# Mutations in a nanobody modelled against SdhE

Target, the FAD assembly factor SdhE from Thorsellia: MTTHTNDNPLTPDQRARVKWACRRGMKELDLALMPFFDYEYDDLSYDEQVDFIRLLEHPDPDLFNWLMNKGLPQDEALQATIELIQNKNKQRGAVPYA

Starting binder, a nanobody (VHH): EVQLLESGGGLVQPGGSLRLSCAASGRTASKHAIGWFRQAPGKGREFVATISSSGTRTYYGDSVKGRFTISRDNSKNTAYLQMNSLRAEDTAVYYCAAERIGLGPRGDDEDYYYWGQGTQVTVSS

Predicted structure:
Amino acid sequence: MTTHTNDNPLTPDQRARVKWACRRGMKELDLALMPFFDYEYDDLSYDEQVDFIRLLEHPDPDLFNWLMNKGLPQDEALQATIELIQNKNKQRGAVPYA
Amino acid sequence: EVQLLESGGGLVQPGGSLRLSCAASGRTASKHAIGWFRQAPGKGREFVATISSSGTRTYYGDSVKGRFTISRDNSKNTAYLQMNSLRAEDTAVYYCAAERIGLGPRGDDEDYYYWGQGTQVTVSS
């Protein structure tokens, strides 16, 4: 049984909290995180969703360095999450974020 | 998915101590915040404590602050609730639960997706 692959979507309150966590107040981070959440999050596997949410708990300097290729998190799943964000953002291109 | 199993409940005298364990298993077992809730007969479920997935942030309900300590050992996928200075009003079924999104200190039980079966703690004079 393949449970937990988008079969338990975030409640509206939970979604608002994750979206709020994506807004960092730093242009580079907002442009990387907010459109990724708006356009890609719901199509991620359960494991990818868990890792994305864990990534958001890190401070802005870490996220900035990782997303700008100035370092890697020690956690390999978070390394994969950074790569996923970068790849999806490159494929999608620039879009307005909400 | 995450499965949770509580242990360590029992009968204890007022002023005594008890340590509850919450064994987590499953593919993402170490990646979630773990919380403890309790429910006395005829009452609603009450938030007791929560600990972040990394173990670096802890939060407590007002009624237990200073007496209970939550901790975790991610190498064993286990969270612990050390309960000291127990009182009759601490008598309840204690549940551990795993939060789907651990993005802040939340004692709201609707944020917890995975739940254990509960373990009885009885504090009697």

The target site was largely helical. One part comprised the loop residues Asn8, Pro9 and Leu10, followed by Gln14, Arg17, Val18 and Ala21. The other ran from Tyr46 to His58, mixing charged and hydrophobic side chains, and also took in Leu78.

All structures were computed, and every verdict on binding came from a predicted score for the interface, not from measurement. Each mutant was made from and compared with the baseline, the best design up to that point. The first baseline was the starting binder, which could not be placed reliably on the target. Numbering is sequential along each chain and follows no antibody scheme.

## 1. Positions 32 and 103

Changing histidine 32 to arginine in CDR1 and leucine 103 to isoleucine in CDR3 gave a mutant that was inferior by the score. The first mutation added positive charge, and the second moved a hydrophobic branch nearer the backbone. Neither design had a dependable pose, so contacts could not explain the result.

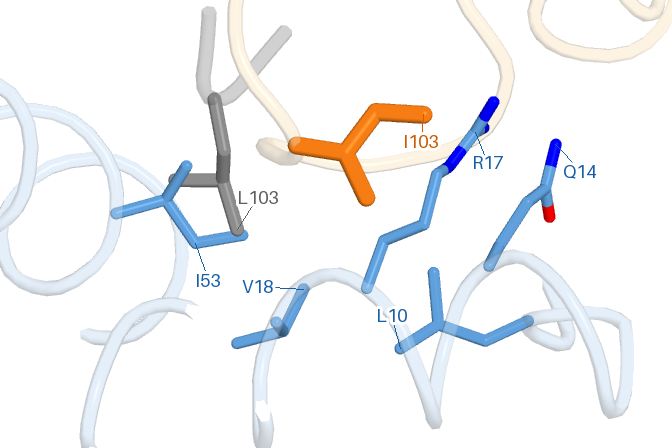
Leucine 103 to isoleucine near target Leu10, Val18 and Ile53, with the old binder laid onto the new pose (old side chain gray, new orange, target residues blue). Each close-up shows one of several predicted models, with close polar atoms joined by dashes; some don't hold up in repeat predictions, and the text doesn't count them.

## 2. Positions 31 and 102

The mutant combining lysine 31 to leucine in CDR1 with glycine 102 to proline in CDR3 scored as inferior. It removed a charge from one loop and restricted the backbone of the other. Its placement remained uncertain, leaving the cause unknown, and the starting binder stayed the baseline.

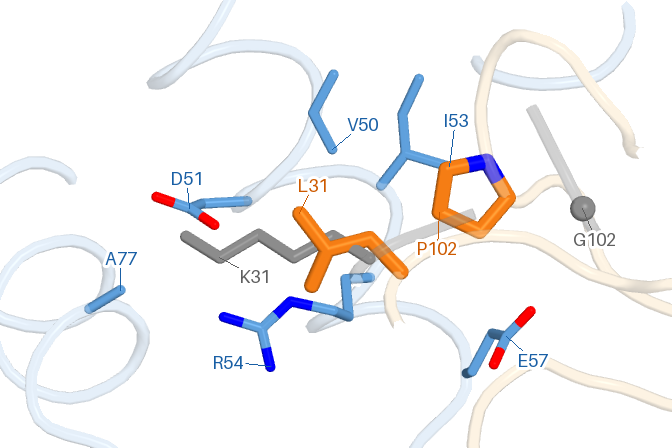
Lysine 31 to leucine and glycine 102 to proline, with target Val50, Asp51, Arg54 and Glu57.

## 3. Position 111

Aspartate 111 to asparagine, in CDR3, was inferior by the score. The amide kept the side chain's size while removing its negative charge. Without a trustworthy pose, the loss could not be traced to any target residue.

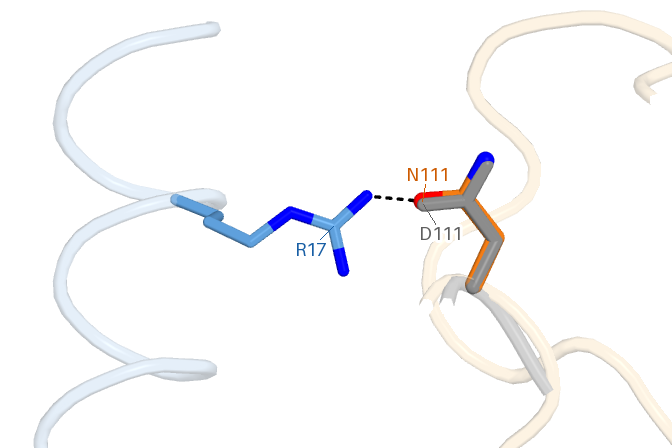
Aspartate 111 to asparagine beside target Arg17, with the old binder laid onto the new pose.

## 4. Position 53

Mutating serine 53 to tyrosine in CDR2 made the design far superior by the score. The binder now took a defined position, with Tyr53 lying against target Arg54 and Glu57 and hydrogen bonding to target His58. A tyrosine ring can cover the aliphatic stems of charged residues while its hydroxyl remains free for polar partners. It probably supplied an anchor that serine was too short to provide. This mutant became the baseline.

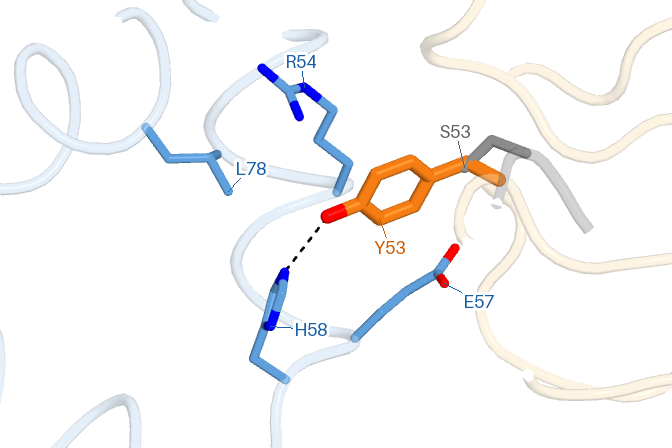
Serine 53 to tyrosine, with target Arg54, Glu57, His58 and Leu78.

## 5. Positions 103 and 113

Leucine 103 to tyrosine and tyrosine 113 to tryptophan, both in CDR3, together proved inferior by the score. Binder Leu103 had rested on a hydrophobic patch of target Val18, Ile53 and Leu56, whereas tyrosine met target Ala21, Leu56 and Glu57. Binder Trp113 kept the contact with target Asn8 and added target Tyr46, which the framework residue Glu1 ceased to touch. The larger, more polar tyrosine may have fitted the patch less well, but the mutations were not separated. Neither was kept.

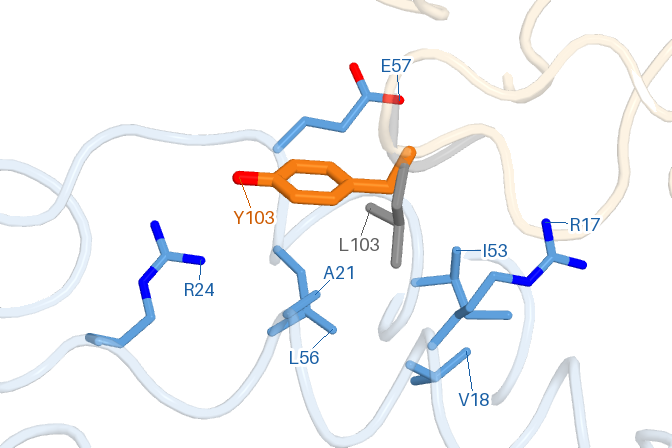
Leucine 103 to tyrosine, with target Val18, Ala21, Ile53, Leu56 and Glu57.

## 6. Positions 28 and 32

With threonine 28 to asparagine and histidine 32 to phenylalanine in CDR1, the mutant was superior by the score. Position 28 exchanged a contact with target Val50 for a hydrogen bond to target Asp47. Binder Phe32 lay against target Val50, as histidine had. An amide suits a carboxylate and a nonpolar ring suits valine, so either mutation could have helped. Binder Glu1, Arg27 and Arg100 lost their packing against target Tyr46, Asp47 and Leu10, respectively. Both mutations were carried forward.

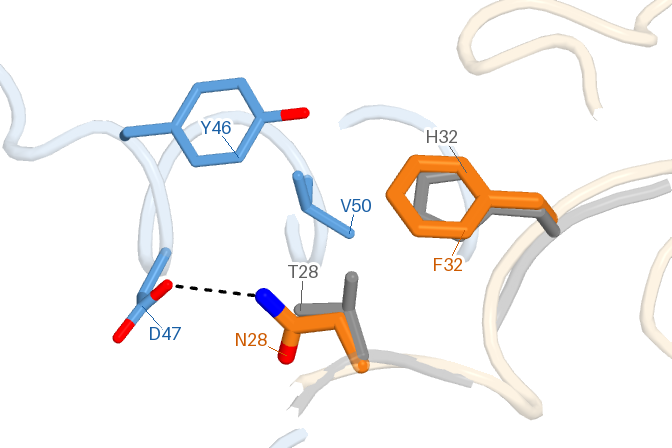
Threonine 28 to asparagine and histidine 32 to phenylalanine, with target Tyr46, Asp47 and Val50.

## 7. Position 106

Arginine 106 to histidine, in CDR3, left the score essentially unchanged. Binder Arg106 had pressed against target Arg17, bringing like charges together, while histidine made no lasting contact with the target. Binder Glu99, however, lost its salt bridge to the same target arginine. Relief of repulsion may have been offset by that loss. The baseline was retained.

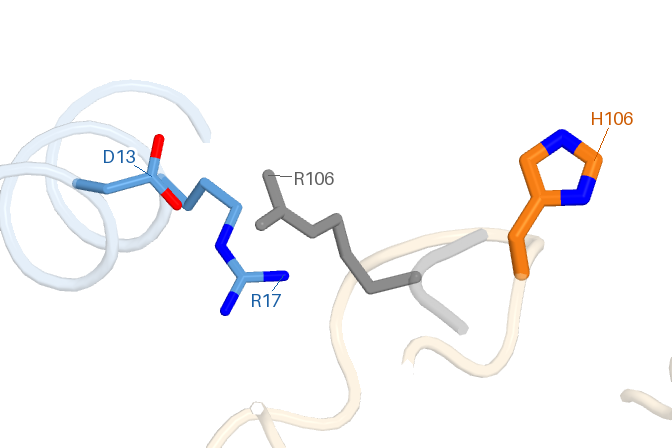
Arginine 106 to histidine, with target Asp13 and Arg17.

## 8. Position 113

The CDR3 mutation tyrosine 113 to aspartate was superior by the score and entered the baseline. Aspartate gave up the ring's contact with target Asn8 but still hydrogen bonded to target Gln14. Binder Arg100 gained a hydrogen bond to that glutamine, and binder Asn28 and Tyr53 gained packing against target Val50 and His58, respectively. Binder Tyr114 lost its hydrogen bond to target Tyr46. A small polar side chain apparently sufficed here and may have let the loops settle more closely.

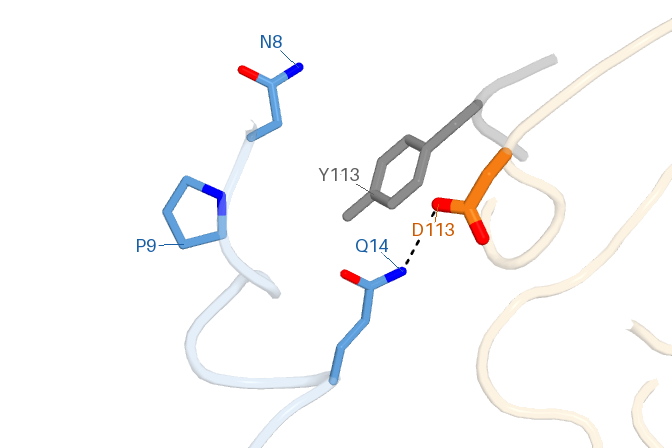
Tyrosine 113 to aspartate, with target Asn8, Pro9 and Gln14.

## 9. Positions 99 and 106

Pairing glutamate 99 to aspartate with arginine 106 to serine in CDR3 yielded a superior score. The shorter acid preserved the salt bridge to target Arg17, while serine removed the nearby positive charge and made no persistent contact itself. Binder Ile101 no longer touched target Ile53. Unlike mutant 7, this one relieved the repulsion and kept the bridge, a plausible reason for the gain, although neither mutation could be credited alone. Both passed into the baseline.

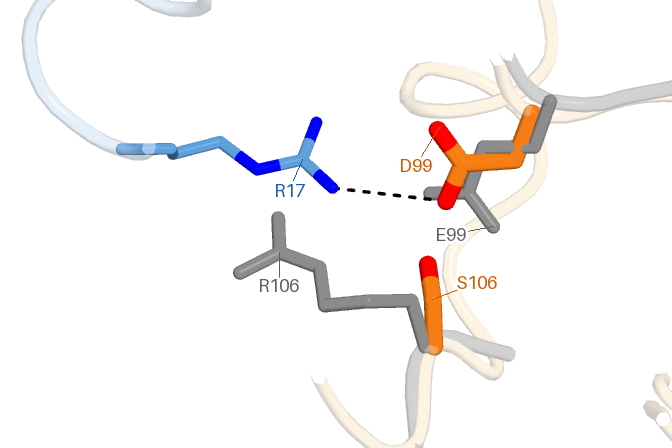
Glutamate 99 to aspartate and arginine 106 to serine, with target Arg17.

## 10. Position 57

By the score, arginine 57 to aspartate in CDR2 was far inferior. Binder Arg57 had lain along target Glu57 and formed a salt bridge with it, whereas aspartate found no stable partner. Binder Ser52 also lost its packing against that glutamate, and binder Ser54 its hydrogen bond to it. Binder Tyr53 stopped packing against target His58, though binder Arg100 gained packing against target Asn8. Reversing the charge probably unsettled the CDR2 residues gathered around the target acid.

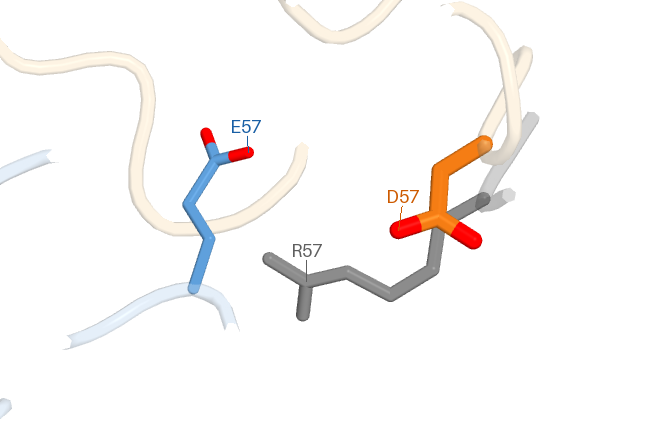
Binder arginine 57 to aspartate, with target Glu57.

## 11. Position 53

Changing tyrosine 53 to histidine produced an inferior score. The smaller ring still lay against target Arg54 and Glu57, and it hydrogen bonded to the glutamate and to the arginine's backbone, but it no longer reached target His58. Binder Thr56 lost its hydrogen bond to target Glu57, and binder Glu1 separated from target Tyr46. Histidine seemed to replace only part of the tyrosine's anchoring surface, and it was not kept.

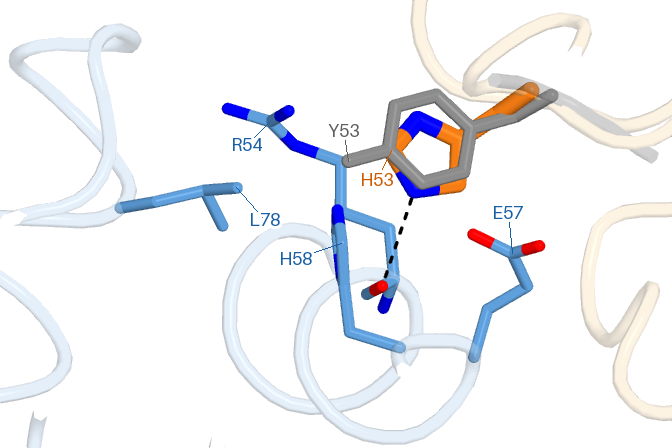
Tyrosine 53 to histidine, with target Arg54, Glu57, His58 and Leu78.

## 12. Positions 27 and 53

The mutant carrying arginine 27 to leucine in CDR1 and tyrosine 53 to serine in CDR2 was far inferior by the score. It could no longer be positioned with confidence. In the baseline, binder Arg27 had formed a salt bridge with target Asp47, and binder Tyr53 had engaged target Arg54, Glu57 and His58. Given mutant 4, the return to serine was probably a major cause, while the cost of the leucine remained unknown.

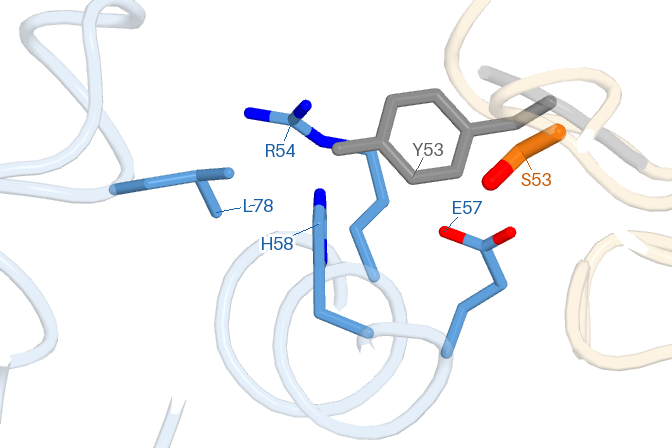
Tyrosine 53 to serine, with target Arg54, Glu57, His58 and Leu78.

## 13. Positions 52 and 53

Serine 52 to arginine and tyrosine 53 to tryptophan, adjacent in CDR2, together scored as far inferior. The arginine touched target Glu57 but formed neither serine's hydrogen bond nor a salt bridge. Tryptophan lay against target Arg54, His58 and Leu78 and bonded to the backbone of target Arg54, giving up target Glu57 and the hydrogen bond to target His58. Binder Ser54 and Thr56 also lost their hydrogen bonds to the glutamate. Added bulk at either position may have displaced the loop from this acid.

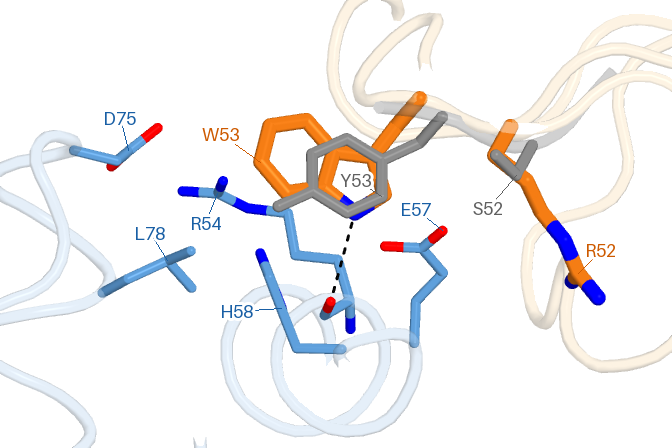
Tyrosine 53 to tryptophan and serine 52 to arginine, with target Arg54, Glu57, His58 and Leu78.

## 14. Position 53

Tyrosine 53 to asparagine was far inferior to the baseline by the score. The amide only grazed target Arg54 and Glu57 and missed target His58. Elsewhere, binder Glu1 lost target Tyr46 and binder Arg100 lost target Leu10. Set beside the milder loss with histidine, this suggested that the position needed a ring's broad surface as well as the ability to hydrogen bond.

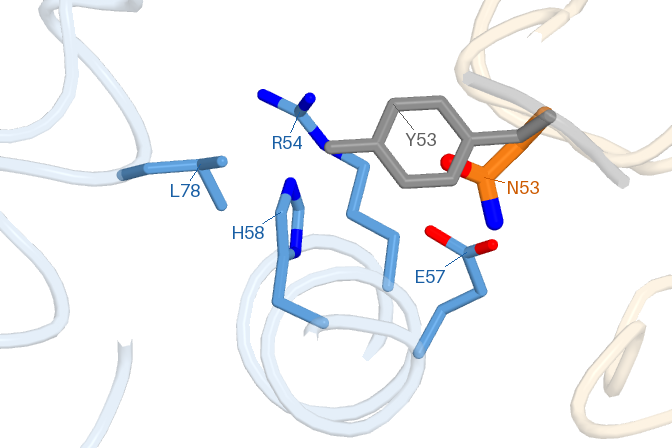
Tyrosine 53 to asparagine, with target Arg54, Glu57, His58 and Leu78.

## 15. Position 57

Mutating arginine 57 to serine gave a far inferior score. Serine made no sustained contact, so the salt bridge and packing with target Glu57 disappeared. New backbone hydrogen bonds from binder Lys31 and Ile101 to target Arg54 did not compensate. Because a neutral residue, like the aspartate in mutant 10, caused a large loss, the arginine's own interaction probably mattered beyond simply avoiding repulsion.

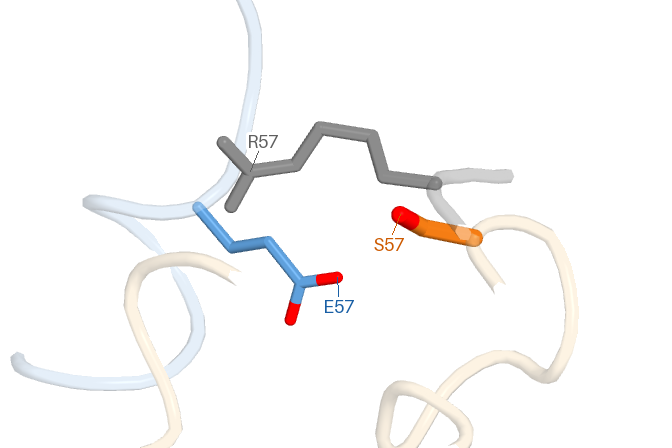
Binder arginine 57 to serine, with target Glu57.

## 16. Positions 100 and 103

Combining arginine 100 to isoleucine with leucine 103 to valine in CDR3 was far inferior by the score. Binder Arg100 had rested on target Leu10 and hydrogen bonded to target Gln14, Tyr46 and the backbone of Asn8. Isoleucine, whose side chain has no donors, merely brushed this region. Valine kept target Ile53 and Leu56 and traded target Glu57 for Ala21. The lost polar network seemed the likelier cause, though this mutant did not isolate it.

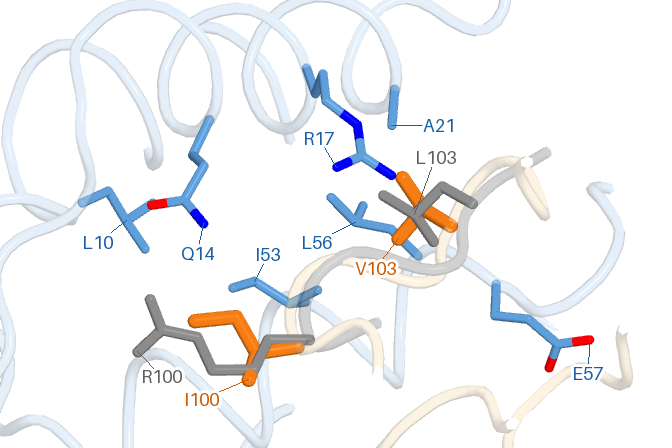
Leucine 103 to valine and arginine 100 to isoleucine, with target Leu10, Gln14, Ala21, Ile53 and Leu56.

## 17. Position 100

Arginine 100 to lysine was inferior by the score. Lysine retained the positive charge, the contact with target Leu10 and a hydrogen bond to target Asn8, but not the bonds to target Gln14 and Tyr46. Binder Arg27 gained contact with that tyrosine as binder Glu1 lost it. Charge and length appeared insufficient, probably because an amine cannot span separated acceptors as a guanidinium group can.

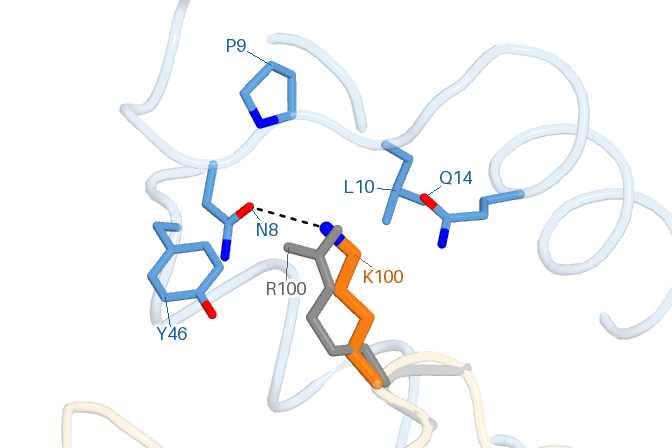
Arginine 100 to lysine, with target Asn8, Leu10, Gln14 and Tyr46.

## 18. Position 100

With arginine 100 to valine, the design scored as far inferior. All of the arginine's contacts vanished, leaving a backbone hydrogen bond to target Arg54. A new salt bridge between binder Arg27 and target Asp7 did not make up the loss. Together with mutants 16 and 17, this suggested that short hydrophobic side chains were poorly suited to this largely polar part of the site.

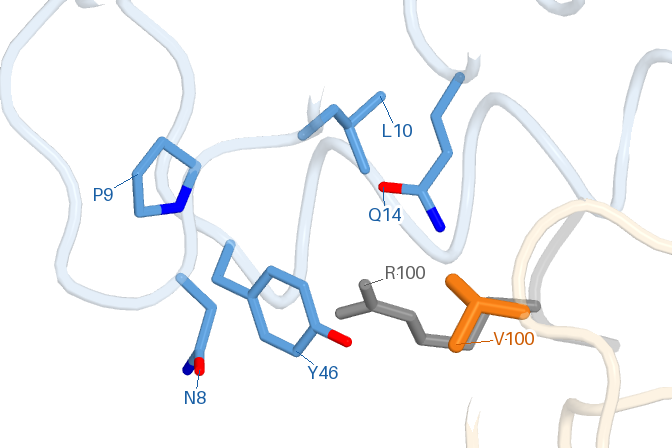
Arginine 100 to valine, with target Asn8, Leu10, Gln14 and Tyr46.

## 19. Position 103

Changing leucine 103 to arginine made the mutant far inferior by the score. Leucine had nestled against target Ile53, Leu56 and Glu57, whereas the mutant had no reliable placement at all. A charged group was probably hard to accommodate on this mostly hydrophobic patch, even with a glutamate at its edge. The baseline was retained.

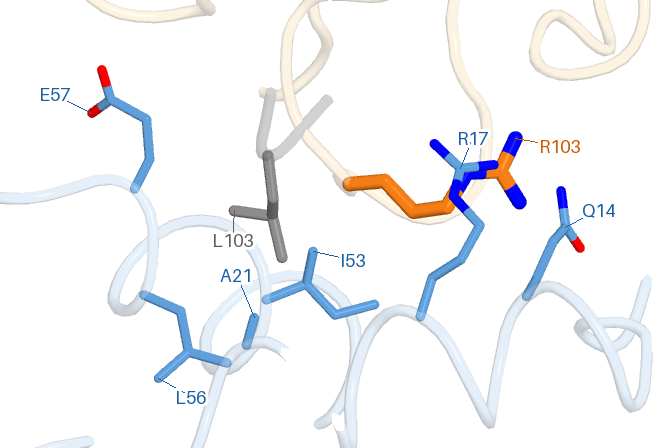
Leucine 103 to arginine near target Arg17, Ile53, Leu56 and Glu57, with the mutant laid onto the earlier design's pose.

## The best design

Mutant 9 was the best design overall, far superior to the start by the score and with a confidently predicted interface. It carried threonine 28 to asparagine, histidine 32 to phenylalanine, serine 53 to tyrosine, glutamate 99 to aspartate, arginine 106 to serine and tyrosine 113 to aspartate.

Final sequence: EVQLLESGGGLVQPGGSLRLSCAASGRNASKFAIGWFRQAPGKGREFVATISYSGTRTYYGDSVKGRFTISRDNSKNTAYLQMNSLRAEDTAVYYCAADRIGLGPSGDDEDYDYWGQGTQVTVSS

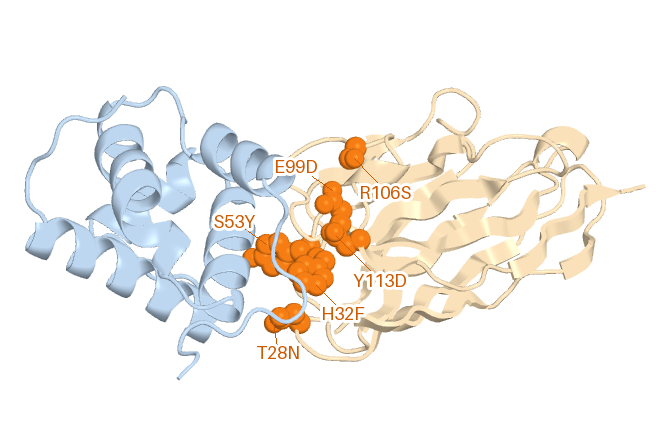
The whole final complex, with the target pale blue, the binder pale orange and side chains that differ from the start as orange spheres.

## What the predictions favored

In CDR2, the predictions favored tyrosine at position 53, lying across target Arg54, Glu57 and His58, and arginine at position 57, paired with target Glu57. Small hydroxyl side chains at binder positions 52, 54 and 56 hydrogen bonded to the same acid.

In CDR3, they favored arginine at position 100 to link target Asn8, Gln14 and Tyr46, leucine at 103 against target Ile53 and Leu56, and aspartate over tyrosine at 113. Target Arg17 was best met by acids at binder positions 99 and 111, with a small neutral residue at 106. In CDR1, binder Asn28 and Phe32 were favored as a pair, facing target Asp47 and Val50.

Predicted binding suffered with smaller residues at binder position 53, added bulk across 52 and 53, loss of the arginine at 57 or 100, and a positive charge at 103, making these the changes to avoid.